A phenylalanine in a short loop between two strands was the most distinctive residue of this site, contacted from the outset by both chains of an antibody Fv. The target was an SseB protein N-terminal domain-containing protein from Streptosporangiaceae.

Target sequence: MSDIPLFVPIRIGASFLSLRLFRTPSGTRTAVAFSSSARLAEVLGAEQPWTRISEPGLRGLLQDLGVVGVVVDPTVTPVQRVA

Starting Fv: VH: QVQLQESGAELVRPGASVKLSCKASGYIFILLFINWVKQRPGQGLEWIGNIKEGGGKYNYNQKFKDKATLTVDKSSNTAYIQLSSPTSEDSAVYYCTRNILLKNYWGQGTTLTVSA VL: DIQLTQSPALMSASPGEKVTMTCSASSSVEGIYWYQQKPRSSPKPWIYLNLPDISGVPARFSGSGSGTSYSLTISSMEAEDAATYYCQQDYEPPPTFGGGTKLELK

This is the structural model for those sequences.
Amino acid sequence: MSDIPLFVPIRIGASFLSLRLFRTPSGTRTAVAFSSSARLAEVLGAEQPWTRISEPGLRGLLQDLGVVGVVVDPTVTPVQRVA
Amino acid sequence: QVQLQESGAELVRPGASVKLSCKASGYIFILLFINWVKQRPGQGLEWIGNIKEGGGKYNYNQKFKDKATLTVDKSSNTAYIQLSSPTSEDSAVYYCTRNILLKNYWGQGTTLTVSA
Amino acid sequence: DIQLTQSPALMSASPGEKVTMTCSASSSVEGIYWYQQKPRSSPKPWIYLNLPDISGVPARFSGSGSGTSYSLTISSMEAEDAATYYCQQDYEPPPTFGGGTKLELK
């Protein structure tokens, strides 16, 4: 079974490459992913760094964090960044 | 769960070059870096630099660029730090670290003692 | 380099007390990583970018802050929380660490 790749926004730090997380209006944390880099750039901007990851890979990374789920192909700019 | 295994403690004389190792286990992310961090006894932590797990790119803290040489052996998944002309100021615990997106892993540390 | 100043350098708390320690950055950073270190052990990732949870970290620990001012809070001290806590920025090279806050059981 092939895993369709997802494109996820990242933060490139000095020594870490981190997944960029967002907050919902209720204050919970969520991950955002896209079916293509073009859709990612359309919503988050052309200068937003990203990486490919499988959906199982992404969900595995999120399993131990206070993240309520993954939103795929959102159509609007997310409300809040991780901070 | 152990993802980074470092070499054992070293006792060296001043000036005797030393090379410490860090073997990564598990899945290899060739776009990610192995970082090295120094901790002197009773002191804080200092980032030395990093090297790409697939080789070919590295970054150094300016403070350590003339002291440390970072290399990687892709066939054994082992990163190395070589310390030139060690002095007592180089006596410390050296950690290797690996960041896989949201998860940060540290080796157990290698104690280096440089005798007087 | 971005300097991180942790306060206090040393503190004590009795079981059940609320503990708060701070990490101040010399210029704005996007977030702070916290580590717990016990004697003879490597630092352990503890709080990551103010996220509430890393596997194995008790719910009584939380991180907060933004810009140049960050804190780590233990809602109710337990004996096992005695350790040294370090903060780290990874926003601007080189990554730098605070000097640590040593937390002792009173």
């Amino acid at each position: 079974m092939s895993d369709i790749p997802l494109f996820v926004p990242i933060r490139i730090g000095a020594s870490f490459l981190s997944l960029r997380l967002f907050r919902t209006p209720s204050g919970t944390r969520t991950a955002v992913a896209f079916s293509s880099s073009a859709r990612l750039a359309e919503v988050l901007g052309a200068e937003q760094p990203w990486t490919r990851i499988s959906e199982p890979g992404l969900r595995g990374l999120l399993q131990d964090l206070g993240v309520v789920g993954v939103v795929v192909d959102p159509t609007v700019t997310p409300v809040q960044r991780v901070a | 769960q152990v993802q980074l295994q470092e070499s054992g403690a070293e006792l060296v004389r001043p000036g005797a070059s030393v090379k410490l190792s860090c073997k990564a286990s598990g899945y290899i992310f060739i776009l990610l870096f192995i970082n090295w961090v120094k901790q002197r006894p009773g002191q804080g932590l200092e980032w030395i630099g990093n090297i790409k797990e697939g080789g070919g790119k590295y970054n150094y803290n300016q403070k350590f660029k003339d002291k440390a040489t970072l290399t990687v052996d892709k066939s054994s998944n082992t990163a190395y730090i070589q310390l030139s002309s060690p002095t007592s100021e180089d006596s410390a615990v050296y950690y290797c670290t690996r960041n896989i997106l949201l998860k940060n892993y540290w080796g157990q540390g290698t104690t280096l003692t440089v005798s007087a | 380099d971005i300097q991180l100043t942790q306060s206090p350098a040393l503190m004590s708390a009795s079981p059940g007390e609320k503990v708060t320690m701070t990490c101040s950055a010399s210029s704005s950073v996007e977030g702070i990583y916290w580590y717990q270190q016990k004697p003879r052990s490597s630092p352990k990732p503890w709080i990551y970018l103010n996220l509430p949870d890393i596997s194995g970290v008790p719910a009584r620990f939380s991180g907060s802050g933004s810009g140049t001012s960050y804190s780590l809070t233990i809602s109710s001290m337990e004996a096992e929380d005695a350790a040294t806590y370090y903060c780290q920025q990874d926003y601007e090279p080189p990554p730098t660490f605070g000097g640590g806050t040593k937390l002792e059981l009173k």

All structures and effects on binding came from computational prediction, not measurement. Binder residues are labelled heavy or light and numbered sequentially along each chain; all others belong to the target.

The phenylalanine, Phe16, lay against heavy Asn99 and Asn104 and light Tyr33, Gln88 and Asp90. Heavy CDR3 reached the helical residues Leu61, Asp64 and Leu65, while the light chain met Arg11 and Arg29. Each step made replacements in the template, the best design so far.

## Step 1: Heavy 99 and light 50

After heavy Asn99 to Ser and light Asn50 to Asp, the binder was predicted to bind as before. Serine preserved the packing against Phe16 and the hydrogen bond to the Leu17 backbone. Light Asp50 traded a backbone hydrogen bond with Arg29 for a salt bridge with Arg23. Neither replacement was kept.

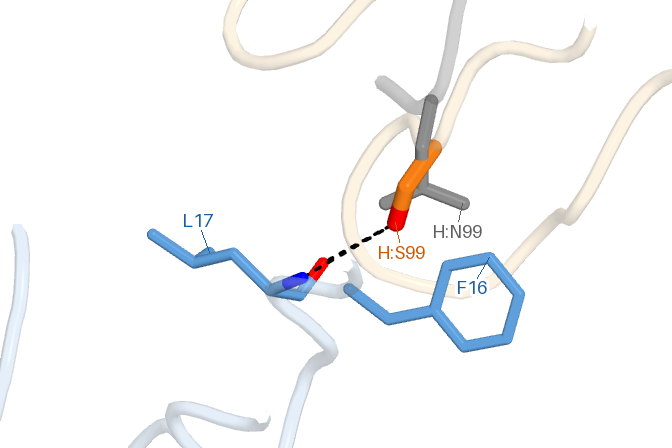
Heavy Asn99 to Ser beside Phe16 and Leu17, with the old side chain gray, the new one orange and target residues blue. In every panel, a dashed line is a polar contact in that particular model; the discussion ignores those that don't recur across predictions.

## Step 2: Light-chain carboxylates

The variant with light Glu30 to Gln and light Asp90 to His underperformed the template in predicted binding. The glutamate had paired with Arg11, and the aspartate had hydrogen-bonded to the backbone from Ala14 to Phe16. The variant could not be placed reliably, but losing either carboxylate plausibly contributed.

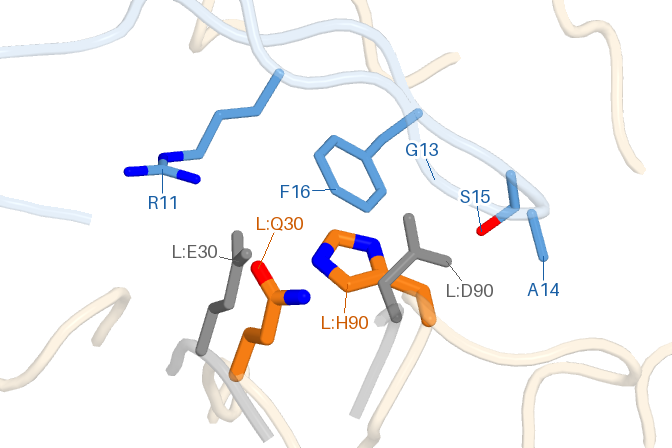
Light Asp90 to His and Glu30 to Gln, with Arg11 and Gly13 through Phe16.

## Step 3: Light CDR2 and CDR3

After light Leu51 to Tyr, Asp53 to Arg, Asp90 to Thr and Pro95 to Leu, the binder was expected to hold the target more loosely than the template did. Light Leu51 had rested against Arg29, light Asp90 and Pro95 against the Phe16 loop, and light Asp53 at the helix's edge. No dependable model emerged to show which loss mattered.

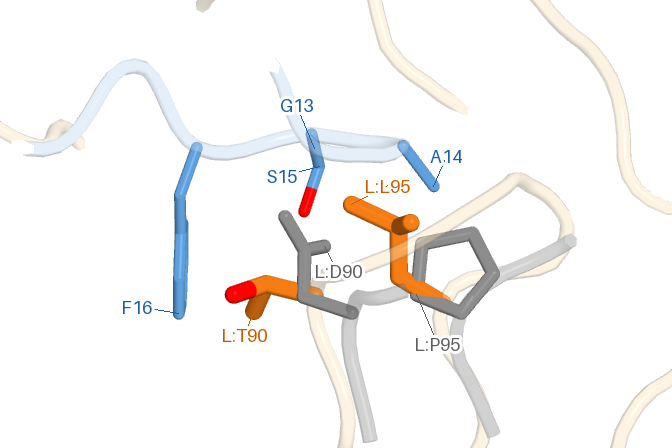
Light Asp90 to Thr and Pro95 to Leu, overlaid on the template's pose beside Gly13 through Phe16.

## Step 4: Heavy 103 and light 88

After heavy Lys103 to Asn and light Gln88 to Tyr, predicted binding was about unchanged. The salt bridge to Asp64 disappeared, while the tyrosine stayed against Phe16 and added a hydrogen bond to Ser15. Loss and gain may have cancelled, and the template stood.

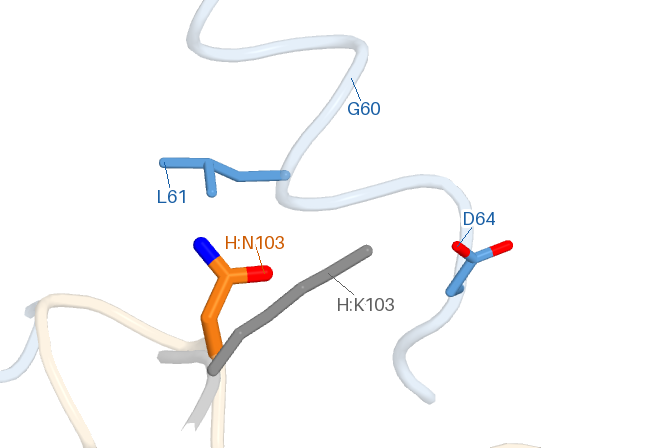
Heavy Lys103 to Asn near Gly60, Leu61 and Asp64.

## Step 5: The light CDR3 prolines

The variant with light Pro93 to Thr and Pro95 to Glu fell short of the template in computed binding. Both rings had lain against Ala14. The variant's position was uncertain, but polar, more flexible residues may have suited that methyl group less well.

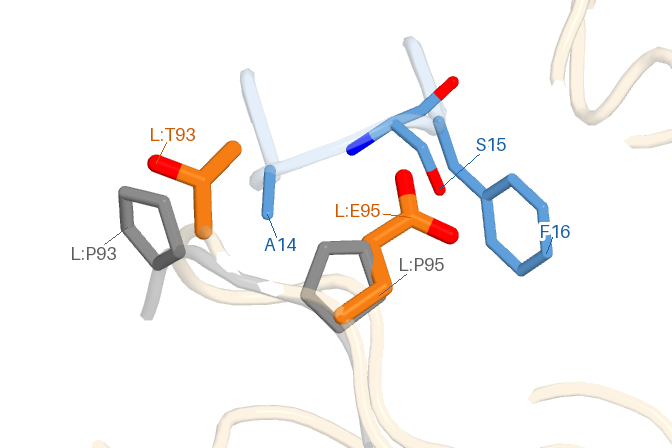
Light Pro95 to Glu and Pro93 to Thr, overlaid on the template's pose beside Ala14, Ser15 and Phe16.

## Step 6: Across the light loops

With light Tyr33 to Asn, Pro52 to Ser, Asp90 to Glu and Pro95 to Asp, the modelled hold was looser than the template's. Light Pro52 had contacted Arg29, and the others had lined the Phe16 loop. Neighbouring carboxylates there may have been unfavorable, although no reliable structure was available to support this.

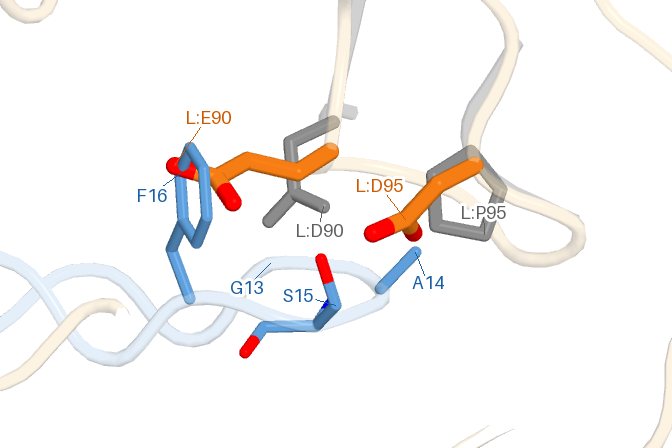
Light Asp90 to Glu and Pro95 to Asp, overlaid on the template's pose beside Gly13 through Phe16.

## Step 7: Light 52 and 90

After light Pro52 to Leu and Asp90 to Ser, the binder was expected to bind much as before. The leucine left Arg29 and only grazed the helix. The serine retained hydrogen bonds to Ala14 and Ser15, and heavy Phe33 gained packing nearby. A charge at light 90 thus seemed dispensable in this setting, but the template was retained.

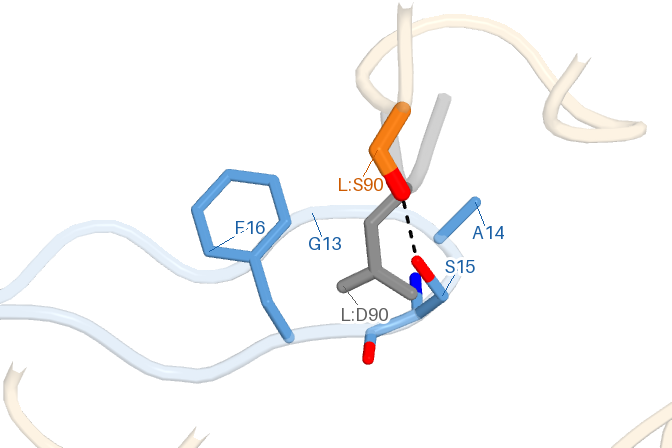
Light Asp90 to Ser beside Gly13 through Phe16.

## Step 8: Heavy 52 and light 30

The variant with heavy Lys52 to Tyr and light Glu30 to Asp outperformed the template in predicted binding and replaced it. The shorter acid kept the salt bridge to Arg11, which also gained a hydrogen bond with the light Asp90 backbone, perhaps because it was drawn closer. Neither residue at heavy 52 touched the target consistently, so any contribution there went unexplained.

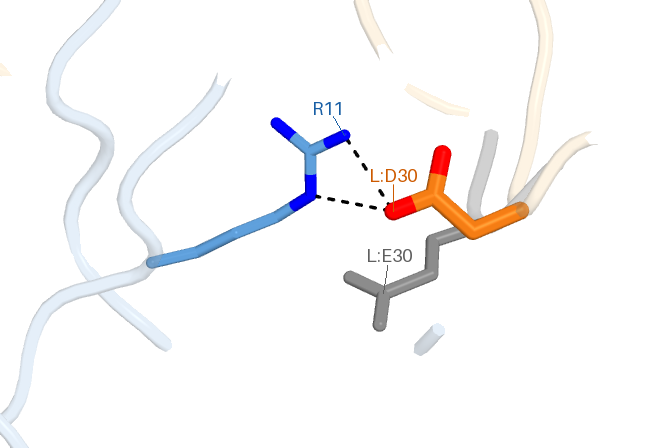
Light Glu30 to Asp beside Arg11.

## Step 9: Heavy CDR3

After heavy Ile100 to Glu and Leu102 to Asn, the binder was predicted to hold on more tightly than the template, and both replacements were carried forward. The leucine had lain among Leu19, Leu21, Leu61 and Leu65. In a shifted pose, the asparagine paired backbone to backbone with Leu17 and hydrogen-bonded to the Leu19 backbone, while heavy Phe33 gained packing on Ile12, Ala14 and Ser15. Satisfying the strand's polar backbone may have outweighed the lost hydrophobic contact. Heavy 100 remained marginal.

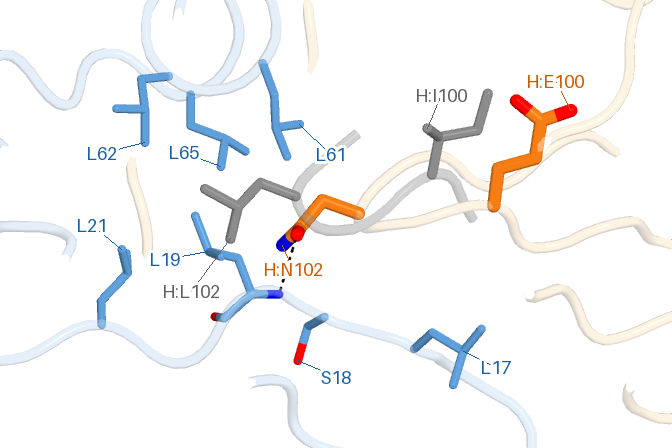
Heavy Leu102 to Asn and Ile100 to Glu, with Leu17 through Leu19, Leu21, Leu61 and Leu65.

## Step 10: Both CDR1 loops

After heavy Leu31 to Gln and Phe33 to Tyr, with light Asp30 to Tyr and Tyr33 to Asn, predicted binding was far looser. Heavy Leu31 had been peripheral, but heavy Phe33 had covered the Phe16 loop, and both light residues had bonded to Arg11. The variant had no trustworthy pose; stripping Arg11 of these partners was one possible cause.

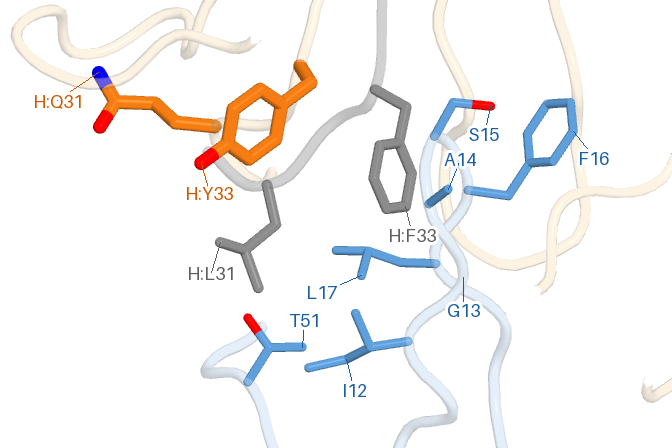
Heavy Phe33 to Tyr and Leu31 to Gln, with Ile12 through Leu17 and Thr51.

## Step 11: Around the target loop

The variant with heavy Phe33 to Tyr, Asn35 to Gln and Asn102 to Gly, plus light Pro95 to Gly, greatly underperformed the template in modelled binding. The tyrosine gained hydrogen bonds to the target backbone but left Ile12 and Ala14, and the glutamine still bonded to Ser15. Heavy Gly102 kept only the Leu17 pairing, and light Gly95 scarcely reached the loop. Lost packing and added flexibility probably outweighed the new bonds.

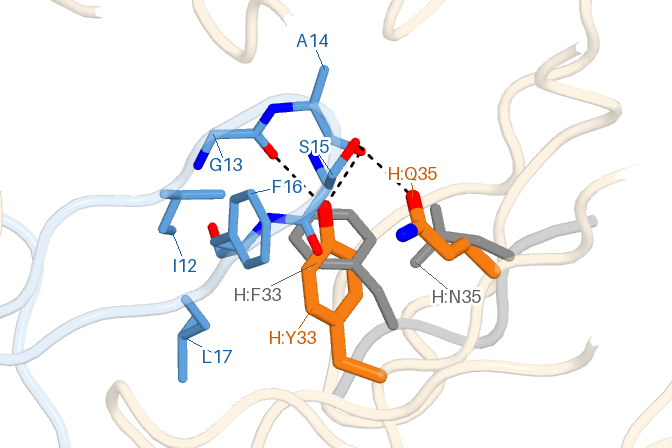
Heavy Phe33 to Tyr and Asn35 to Gln beside Ile12 through Leu17.

## Step 12: Heavy 35 and the light loops

After heavy Asn35 to His, with light Pro52 to Val, Tyr91 to Asn and Pro93 to Phe, the computed hold was much looser than the template's. In that order, the original residues had bonded to the Ser15 backbone, touched Leu65, brushed Arg11 and lain against Ala14. Without a credible model of the new complex, the cause remained open.

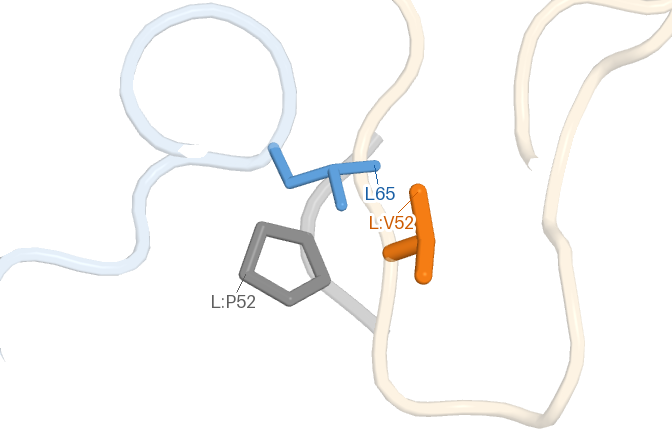
Light Pro52 to Val, overlaid on the template's pose beside Leu65.

## Step 13: Heavy 103 and light 50

After heavy Lys103 to Arg and light Asn50 to Asp, the binder was predicted to bind more tightly and became the template. Arginine preserved the salt bridge to Asp64. Light 50, previously just brushing Arg29, now bridged both Arg23 and Arg29. In step 1 the same aspartate had bridged only Arg23, with no net gain, so its value may have depended on the pose or the accompanying replacement.

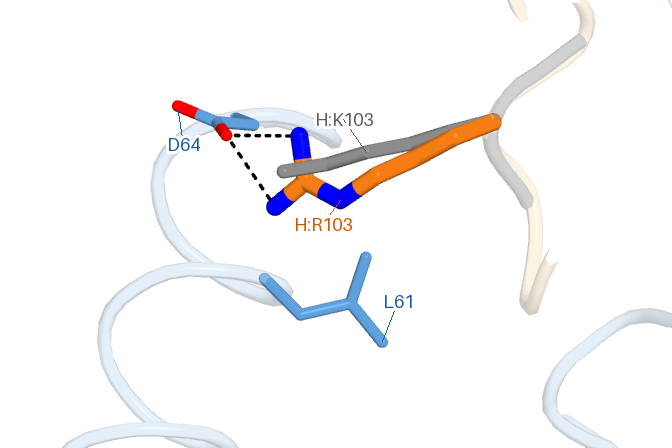
Heavy Lys103 to Arg beside Leu61 and Asp64.

## Step 14: Heavy loops and light 48

The variant with heavy Leu32 to Pro, Asn99 to Phe and Leu101 to Phe, plus light Tyr48 to Lys, fell far below the template in predicted binding. Heavy Phe99 lacked the hydrogen bond to Leu17, heavy Phe101 reached Thr51 but left Ile10, and the proline and lysine made no lasting contact. Heavy Phe33 also lost Ile12 and Ala14, suggesting that the added rings disturbed the fit around the loop.

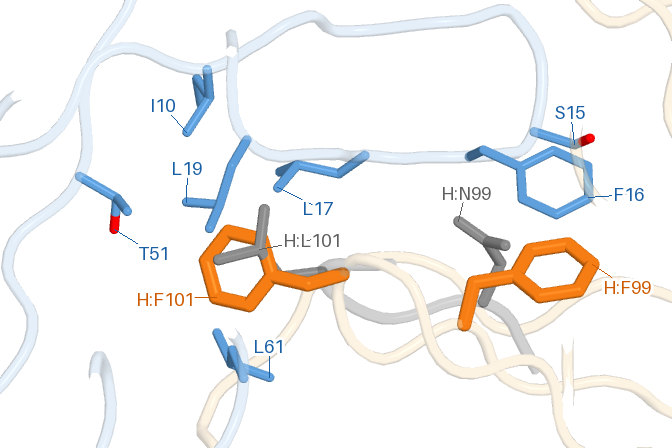
Heavy Leu101 to Phe and Asn99 to Phe, with Ile10, Ser15 through Leu17, Leu19, Thr51 and Leu61.

## Step 15: Heavy loops and light 93

After heavy Leu31 to Asn, Leu32 to Tyr and Asn99 to Ala, with light Pro93 to Tyr, the binder was expected to hold on more tightly than the template, and all were kept. Heavy Asn31 exchanged packing on Leu17 for a hydrogen bond to Thr51, while heavy Tyr32 stayed peripheral. Light Tyr93 maintained contact with Ala14 and bonded to its backbone. Heavy Ala99 still touched Phe16 but gave up the Leu17 hydrogen bond, so small size seemed more important there than polarity.

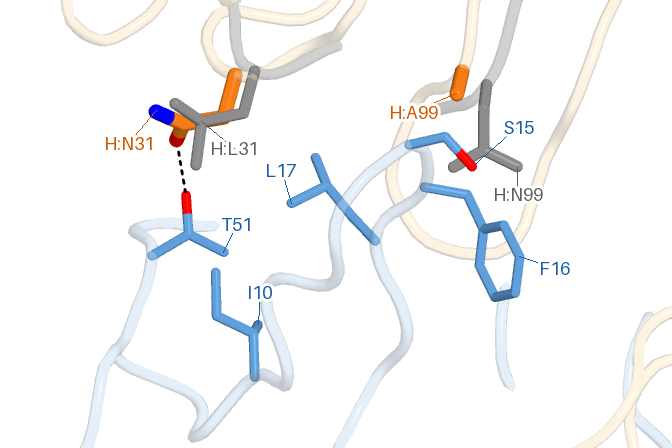
Heavy Asn99 to Ala and Leu31 to Asn, with Ile10, Ser15 through Leu17 and Thr51.

## Step 16: Heavy 50 and light 48

After heavy Asn50 to Asp and light Tyr48 to Trp, modelled binding was far weaker. The aspartate lost the hydrogen bond to the Ala14 backbone, possibly because a carboxylate cannot donate one. Tryptophan kept Phe16 and Ser18 and reached Arg11, but heavy Asn31 parted from Thr51 and heavy Phe33 from Ile12 and Ala14, hinting at wider disruption.

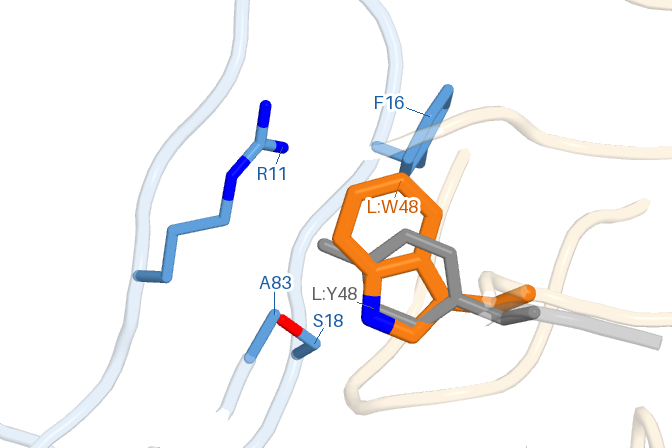
Light Tyr48 to Trp near Arg11, Phe16 and Ser18.

## Step 17: Heavy 101 and light 50

The variant with heavy Leu101 to Gln and light Asp50 to Asn underperformed the template in predicted binding. Glutamine kept most of the leucine's contacts and bonded to the Ser18 backbone, but placed an amide among Ile10, Leu19 and Leu61. Light Asn50 forfeited the salt bridges to Arg23 and Arg29. Either change could have accounted for the decline.

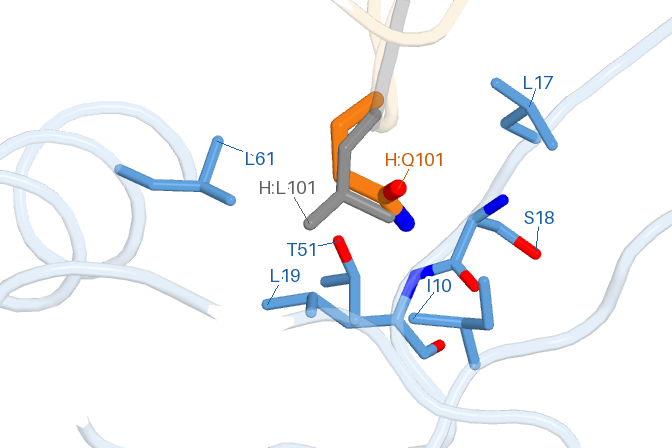
Heavy Leu101 to Gln, with Ile10, Leu17 through Leu19, Thr51 and Leu61.

## What the site favored

The best design came from step 15 and combined the replacements of steps 8, 9, 13 and 15. Its predicted binding was far better than that of the starting Fv, and its interface was modelled with confidence.

Final Fv: VH: QVQLQESGAELVRPGASVKLSCKASGYIFINYFINWVKQRPGQGLEWIGNIYEGGGKYNYNQKFKDKATLTVDKSSNTAYIQLSSPTSEDSAVYYCTRAELNRNYWGQGTTLTVSA VL: DIQLTQSPALMSASPGEKVTMTCSASSSVDGIYWYQQKPRSSPKPWIYLDLPDISGVPARFSGSGSGTSYSLTISSMEAEDAATYYCQQDYEYPPTFGGGTKLELK

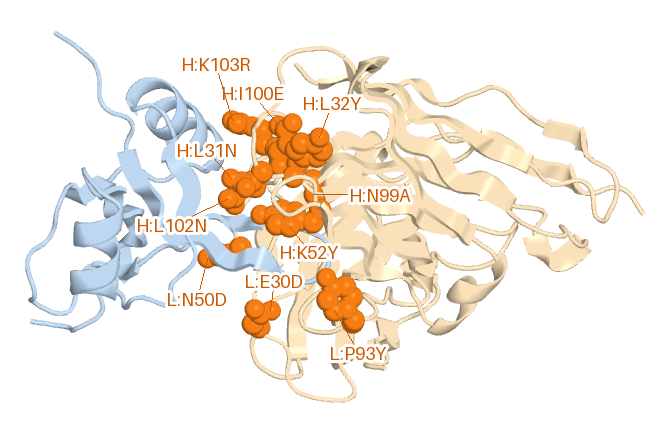
The final complex, with the target pale blue, the binder pale orange and side chains that differ from the start as orange spheres.

Because replacements always came in groups, preferences at single positions remained inferences. Around the Phe16 loop, the predictions favored close packing from heavy Phe33, light Tyr33, light Tyr48 and light Pro95, with a small residue at heavy 99. Hydrogen bonds to the loop's backbone came from heavy Asn35, heavy Asn50, light Tyr93 and light Asp90, where serine also appeared acceptable.

Along the adjoining strand, they favored an aliphatic residue at heavy 101 beside a backbone-binding asparagine at heavy 102. At the rim they favored complementary charges: light Asp30 for Arg11, light Asp50 for Arg23 and Arg29, and heavy Arg103 for Asp64.

The changes to avoid, judging from the designs predicted to bind more weakly, were removing those rim acids, replacing light Pro95 or Tyr33, putting an acid at heavy 50, and enlarging heavy 33, 35, 99 or 101 or light 48. Added hydrogen bonds did not rescue variants that also gave up packing around the loop or the pairing with the target's arginines.